# Minibinder mutations against a lipoyl-binding domain-containing protein

The target is a lipoyl-binding domain-containing protein from Lactobacillaceae.

Target sequence: MENENKYFWTKKDGDNVRLGLSKDAQDELGNVTYIDLPKAGSKLVAGDTFASIEAEKAVSDMPSPVSGTVVEVNPALKESPDALNGDWDEAWLLTLSESK

Starting minibinder: SLPSEAELARLAKELLSLEDLAEFFAYSRGPALEEDRREYLEARAKIHQIEARGAERGMTEEDKREFLRYAATLAELIREMRERQ

Co-folded model of the target and the binder:
Amino acid sequence: MENENKYFWTKKDGDNVRLGLSKDAQDELGNVTYIDLPKAGSKLVAGDTFASIEAEKAVSDMPSPVSGTVVEVNPALKESPDALNGDWDEAWLLTLSESK
Amino acid sequence: SLPSEAELARLAKELLSLEDLAEFFAYSRGPALEEDRREYLEARAKIHQIEARGAERGMTEEDKREFLRYAATLAELIREMRERQ
């Protein structure tokens, strides 16, 4: 089963959903130098821009693939985007609770 | 003397504009300007890092001097872009 949004993966995390960068996103972006993410408590609407990424091959506004409320932002990203440049399955951005 | 953190925050808003980012990225997409593009992105990232440290712990004088150095790099790269277009 393939994720329809080629730039993100989603993974169930109990009652929540974890959102991360896909391998294809990493390849197309190159080395990420900065990411602007919403804070915990923010509501995301699928299709709306939720983040901005600056990287060596591209800069991009990122539309959300899902709707939900941000529960947690990856603490590894607090001072550096380095976690996004490693293994794709470790390149998670945030965890969301499903909203109505 | 060195600017206040508030003055530097205003400068960052001007220098880190998303419109300049989009314009510089389009201008620098070819291989001839790859190093300028890398330098531009790195300077933006460093200013973001310094602001994050400053918001958490306050900026030292060394932080402010480093900020201004990267700000000068951004201004120079934008000026060169404008002259070459």

All structures and binding effects described here are computed, and none has been measured.

## Alanine 45 to leucine

The variant with alanine 45 to leucine shows a predicted loss in affinity. In the starting design, Ala45 on binder helix 3 rests against target Thr33. With leucine, the binder has no reliable placement on the target, which suggests too little room for a larger side chain. Ala45 stays.

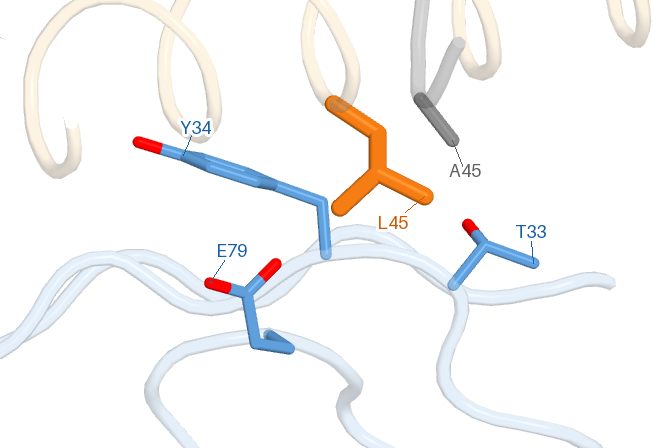
Alanine 45 to leucine, with the old side chain in gray, the new one in orange, and target Thr33, Tyr34 and Glu79 in blue. These views use one predicted model apiece and draw its polar contacts as dashes; some don't hold up in repeat predictions, and the text doesn't count them.

## Glutamate 56 to tyrosine

The predicted affinity with glutamate 56 to tyrosine trails that of the working design, still the starting sequence. Binder Glu56, on helix 3, forms a salt bridge with target Lys78. Tyrosine lacks the negative charge for that pairing, which may be why the modelled complex becomes uncertain. The mutation is dropped.

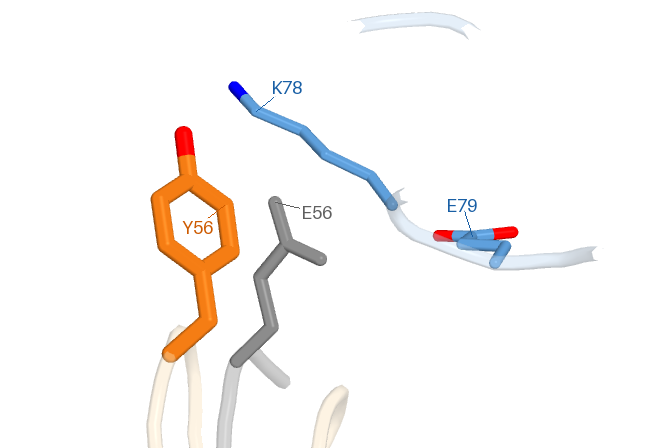
Binder glutamate 56 to tyrosine, beside target Lys78 and Glu79.

## Arginine 44 to threonine

Against the working design, arginine 44 to threonine is predicted to bind worse. Arg44 reaches from binder helix 3 to form a salt bridge with target Glu54. Short, neutral threonine cannot replace that link, and no convincing binding arrangement emerges. Arg44 is retained.

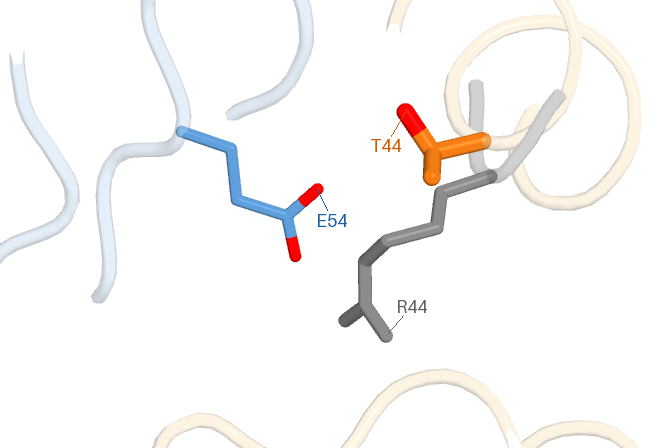
Arginine 44 to threonine, with target Glu54.

## Histidine 48 to methionine

Histidine 48 to methionine gives a worse predicted binder. The ring of His48, on binder helix 3, lies against target Tyr34. A flexible methionine may be a poor substitute for a compact ring, though the variant's position is too uncertain to assign contacts. His48 stays.

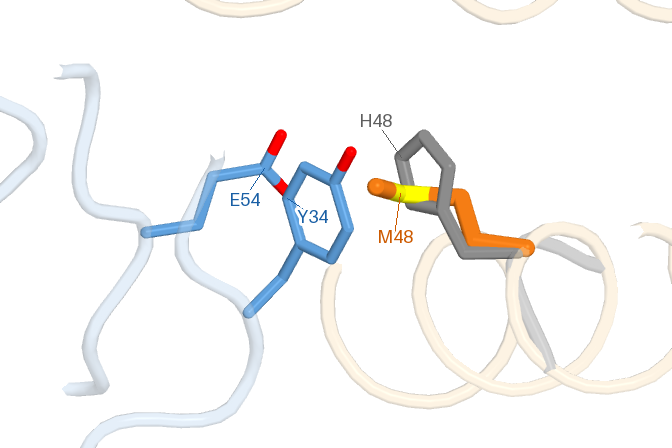
Histidine 48 to methionine, overlaid on the earlier design's pose, with target Tyr34 and Glu54.

## Leucine 21 to alanine

Modelled against the target, leucine 21 to alanine brings a gain in affinity. Leu21, on binder helix 2, touches target Glu54 and Val59, while alanine touches only Val59. Elsewhere, binder His48 gains a hydrogen bond to target Glu54 and binder Leu41 meets target Ala55, although binder Arg38 loses its salt bridge with target Glu56. Removing hydrophobic bulk beside a charged group may let the helices settle better. Ala21 enters the working design.

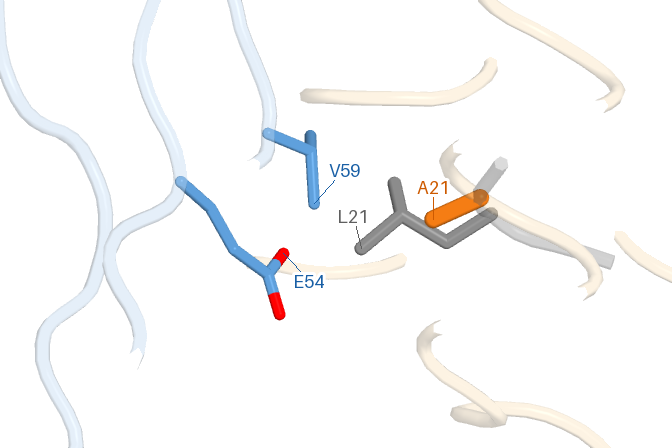
Leucine 21 to alanine, with target Glu54 and Val59.

## Histidine 48 to tyrosine

The computed affinity with histidine 48 to tyrosine falls far below that of the working design. Binder His48 now both contacts target Tyr34 and hydrogen-bonds to target Glu54. Tyrosine leaves no dependable model of the complex, so an aromatic ring alone seems insufficient, and this one may be too large. It is not kept.

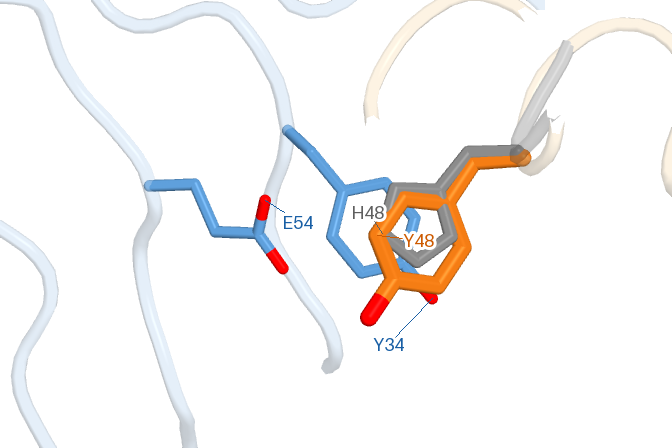
Histidine 48 to tyrosine, overlaid on the earlier design's pose, with target Tyr34 and Glu54.

## Alanine 52 to aspartate

Compared with the working design, alanine 52 to aspartate is about equivalent in predicted binding. Ala52, on binder helix 3, has no consistent target contact at this stage, whereas aspartate hydrogen-bonds to target Tyr34. The bond may only repay the cost of taking water away from the carboxylate. Ala52 remains.

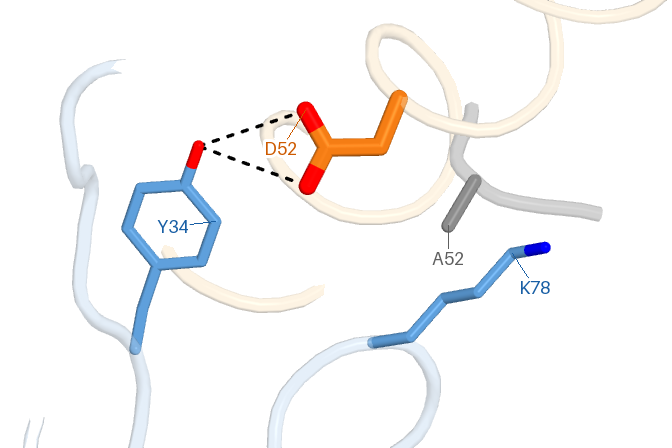
Alanine 52 to aspartate, with target Tyr34 and Lys78.

## Histidine 48 to arginine

Histidine 48 to arginine is expected to make a weaker binder. Arginine could in principle pair with target Glu54, but the variant cannot be placed with confidence. Its long side chain probably struggles to reproduce histidine's fit against target Tyr34 and Glu54. The working design is unchanged.

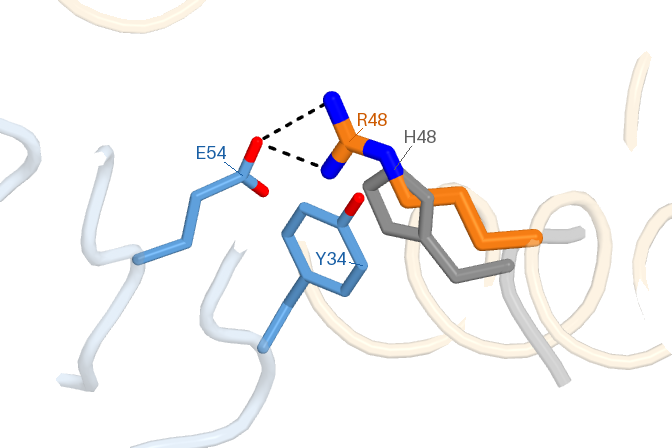
Histidine 48 to arginine, with target Tyr34 and Glu54.

## Alanine 22 to arginine

The variant with alanine 22 to arginine gains predicted affinity. Ala22, on binder helix 2, makes no lasting contact with the target. Arginine lies along target Val59 and forms a salt bridge with target Asp61, so both its hydrocarbon stem and its charged tip appear useful. Binder Glu56 also gains packing against target Lys78. Arg22 is carried forward with Ala21.

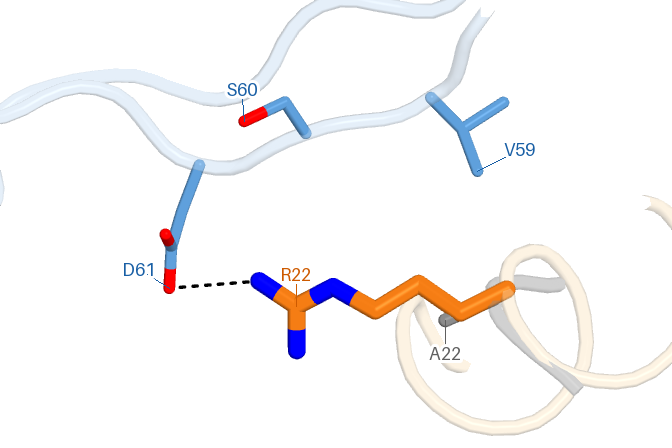
Alanine 22 to arginine, with target Val59, Ser60 and Asp61.

## Arginine 22 to asparagine

With arginine 22 to asparagine, predicted affinity lags far behind that of the working design. The shorter, neutral side chain only grazes target Val59 and loses the salt bridge to target Asp61. Packing between binder Glu56 and target Lys78 also goes. This supports a need for reach and positive charge, and Arg22 stays.

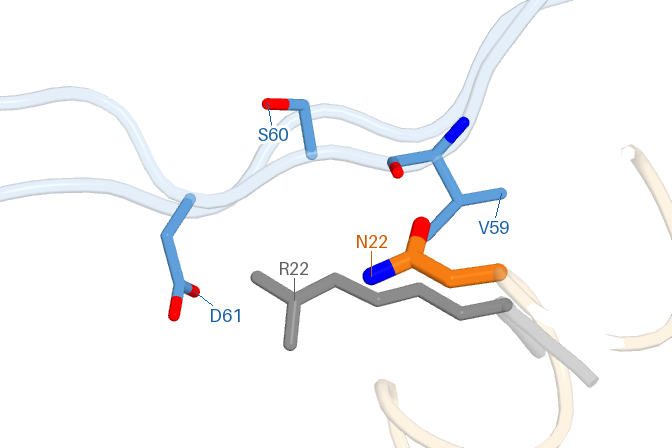
Arginine 22 to asparagine, with target Val59, Ser60 and Asp61.

## Alanine 21 to leucine

Set against the working design, alanine 21 to leucine comes out worse in predicted binding. Leucine adds target Glu54 to alanine's contact with target Val59. However, binder Arg22 loses its packing against Val59, and binder Leu41 parts from target Thr33 and Ala55. The extra bulk seems to cost other residues their fit, so Ala21 is retained.

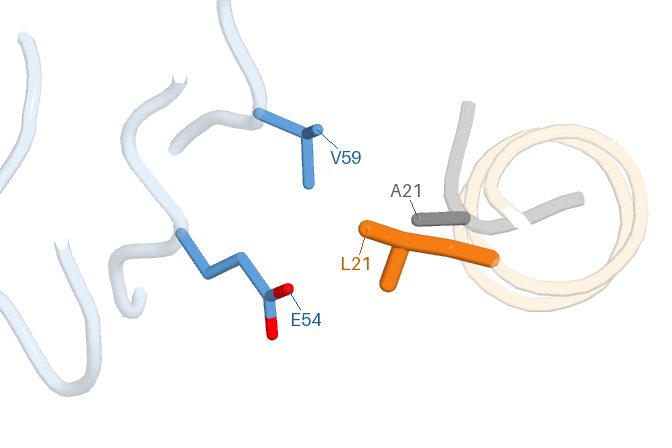
Alanine 21 to leucine, with target Glu54 and Val59.

## Leucine 18 to phenylalanine

Leucine 18 to phenylalanine yields a far better predicted binder. Leu18, on binder helix 2, contacts only target Val59, while phenylalanine spreads over Ser52, Glu54, Val59 and Ser60 on the target's strands. A broad, flat ring plausibly covers this surface more fully.

Binder Phe25 also gains contact with target Glu56. Binder Ala21 eases away from target Val59, and binder Leu41 loses target Thr33 and Ala55. Phe18 joins Ala21 and Arg22 in the working design.

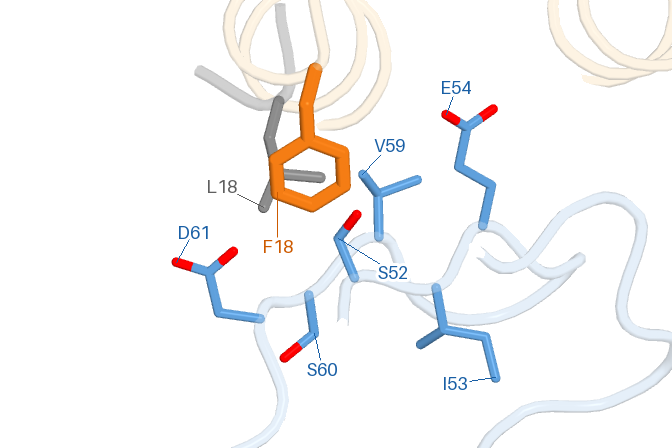
Leucine 18 to phenylalanine, with target Ser52, Glu54, Val59 and Ser60.

## Phenylalanine 18 to threonine

The variant with phenylalanine 18 to threonine shows a large loss in computed affinity. In place of the ring's broad packing, threonine just brushes target Ser52 and Asp61. Binder Ala21 regains target Val59, but that apparently cannot make up for the uncovered surface. Phe18 stays.

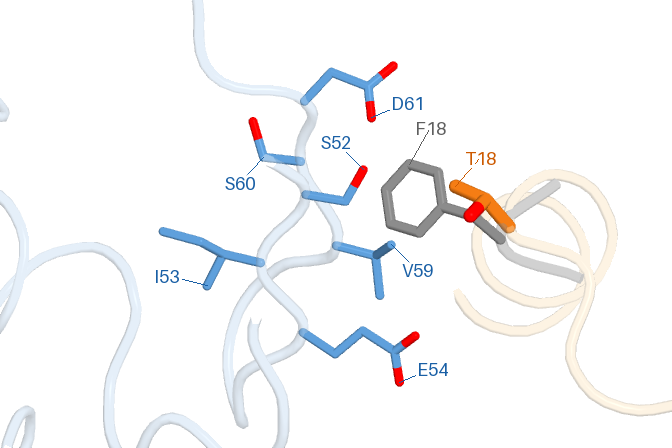
Phenylalanine 18 to threonine, with target Ser52, Glu54, Val59, Ser60 and Asp61.

## Histidine 48 to arginine, revisited

The affinity predicted for histidine 48 to arginine trails that of the current working design. Here histidine simply rests against target Tyr34. Arginine keeps that contact and adds a salt bridge with target Glu54, so the contacts do not explain the loss. His48 is retained.

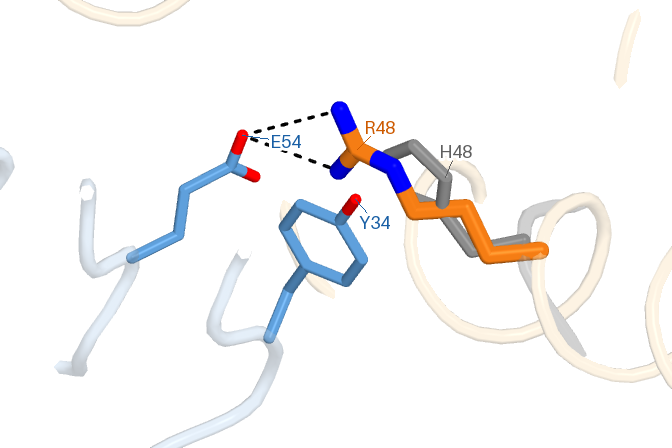
Histidine 48 to arginine, beside target Tyr34 and Glu54.

## Histidine 48 to isoleucine

Relative to the working design, histidine 48 to isoleucine is predicted to bind far worse. The binder gives up the ring that meets target Tyr34, and its placement becomes unreliable. Isoleucine branches close to the backbone and has no polar group, and either feature may suit this site poorly. The mutation is dropped.

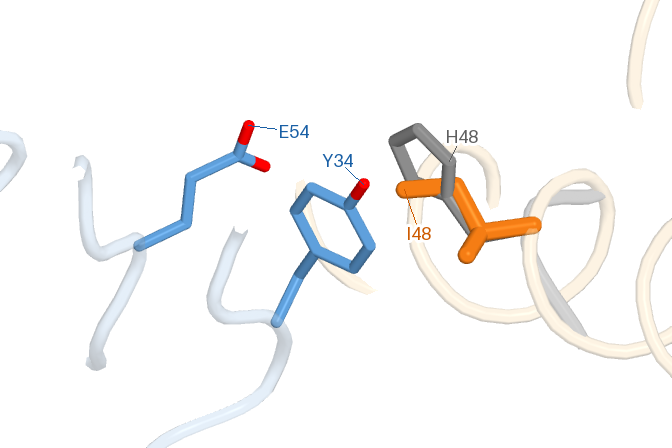
Histidine 48 to isoleucine, overlaid on the earlier design's pose, with target Tyr34 and Glu54.

## Alanine 21 to asparagine

Alanine 21 to asparagine makes a much weaker predicted binder. Alanine now only skims target Glu54 and Val59, whereas asparagine presses against both and hydrogen-bonds to Glu54. Binder Phe18 gains contact with target Asp61, while binder Ala45 loses target Thr33. The larger side chain may shift the binder at a cost greater than the new bond is worth. Ala21 remains.

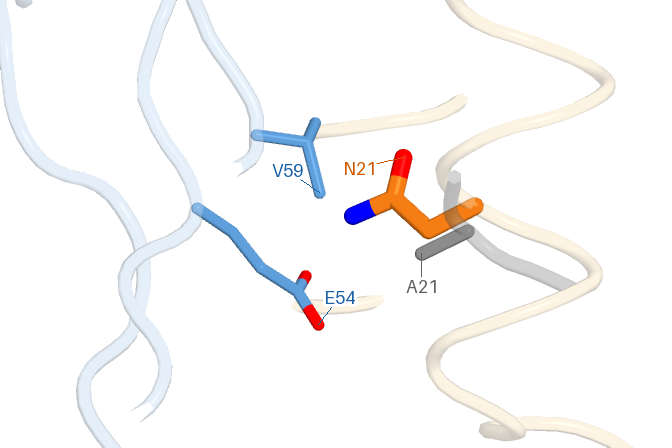
Alanine 21 to asparagine, with target Glu54 and Val59.

## Alanine 52 to arginine

Modelled against the target, alanine 52 to arginine loses affinity. In the working design, binder Ala52 now sits against target Glu79. Arginine instead contacts target Tyr34 and hydrogen-bonds to the backbone of target Ile35. These contacts may not offset the lost packing and the cost of ordering a flexible side chain. Ala52 stays.

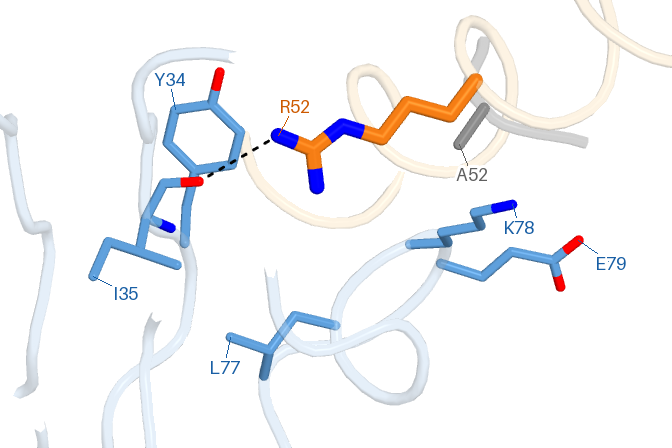
Alanine 52 to arginine, with target Tyr34, Ile35 and Glu79.

## Alanine 21 to leucine, revisited

The expected affinity with alanine 21 to leucine falls far short of the current working design's. Leucine turns alanine's slight contact with target Glu54 and Val59 into full packing, and binder Gln49 gains a hydrogen bond to the backbone of target Glu79. However, binder Phe18 loses target Ser52, Val59 and Ser60. The two large side chains seem to compete for one patch, which could explain why leucine costs more than before. Ala21 is kept.

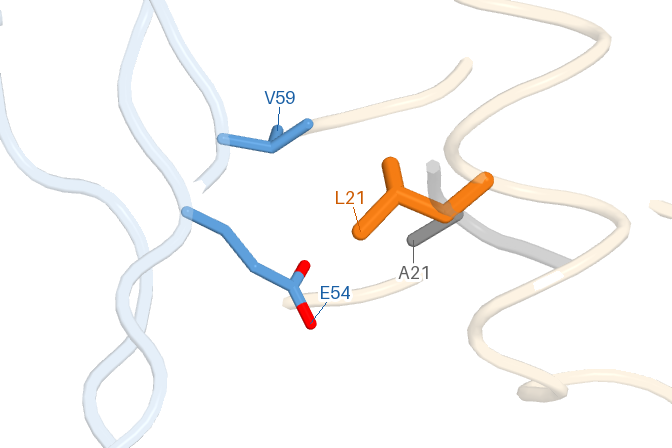
Alanine 21 to leucine, beside target Glu54 and Val59.

## Phenylalanine 25 to tyrosine

Compared with the working design, phenylalanine 25 to tyrosine leaves predicted binding about the same. Phe25, on binder helix 2, covers target Glu56, Lys57, Ala58 and Val59, where a loop runs into a strand. Tyrosine packs against the last three and hydrogen-bonds to the backbone of the first three, while binder Arg22 loses its packing against target Val59. The gains and losses may cancel. Phe25 stays.

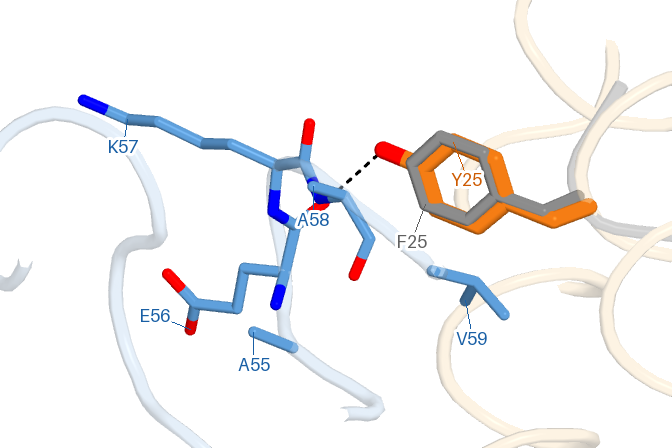
Phenylalanine 25 to tyrosine, with target Glu56, Lys57, Ala58 and Val59.

## The resulting design

The best design overall combines leucine 18 to phenylalanine, leucine 21 to alanine and alanine 22 to arginine, all on helix 2. It is predicted to bind far better than the starting design, and its interface is modelled with confidence.

Final sequence: SLPSEAELARLAKELLSFEDAREFFAYSRGPALEEDRREYLEARAKIHQIEARGAERGMTEEDKREFLRYAATLAELIREMRERQ

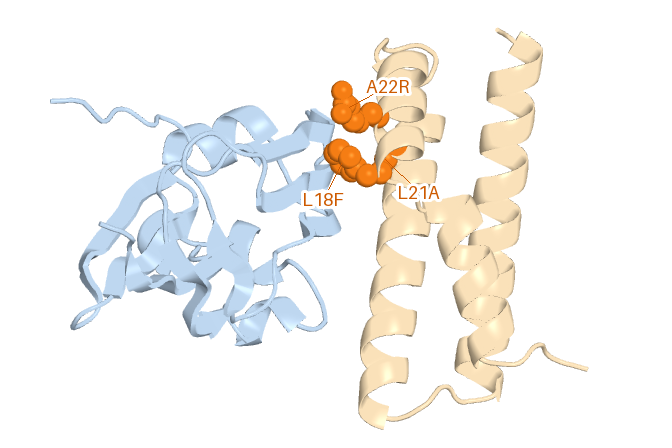
The final complex, with the target in pale blue, the binder in pale orange and the side chains that differ from the start as orange spheres.

## What the target wants from a binder

On binder helix 2, the predictions favor a broad aromatic ring at position 18, covering target Ser52, Glu54, Val59 and Ser60, and a small alanine at 21 that appears to leave it room. Position 22 does best with a long, positive side chain that crosses target Val59 to reach Asp61. At position 25, phenylalanine and tyrosine serve about equally over the target's Glu56 to Val59 stretch.

On binder helix 3, they favor the starting residues: Arg44 to pair with target Glu54, small alanines at 45 and 52 against target Thr33 and Glu79, and His48 against target Tyr34. Binder Arg57 also pairs with target Glu79 in the final model, though no variant tests it. Glutamate is preferred to tyrosine at binder position 56 in the starting design, but its salt bridge is not among the final contacts.

The predictions argue against short polar side chains at binder positions 18, 22 and 44, added bulk at 21 or 45, arginine at 52, and methionine, tyrosine, arginine or isoleucine at 48. An extra hydrogen bond or salt bridge does not by itself improve predicted binding, so each is best weighed against the packing it may disturb.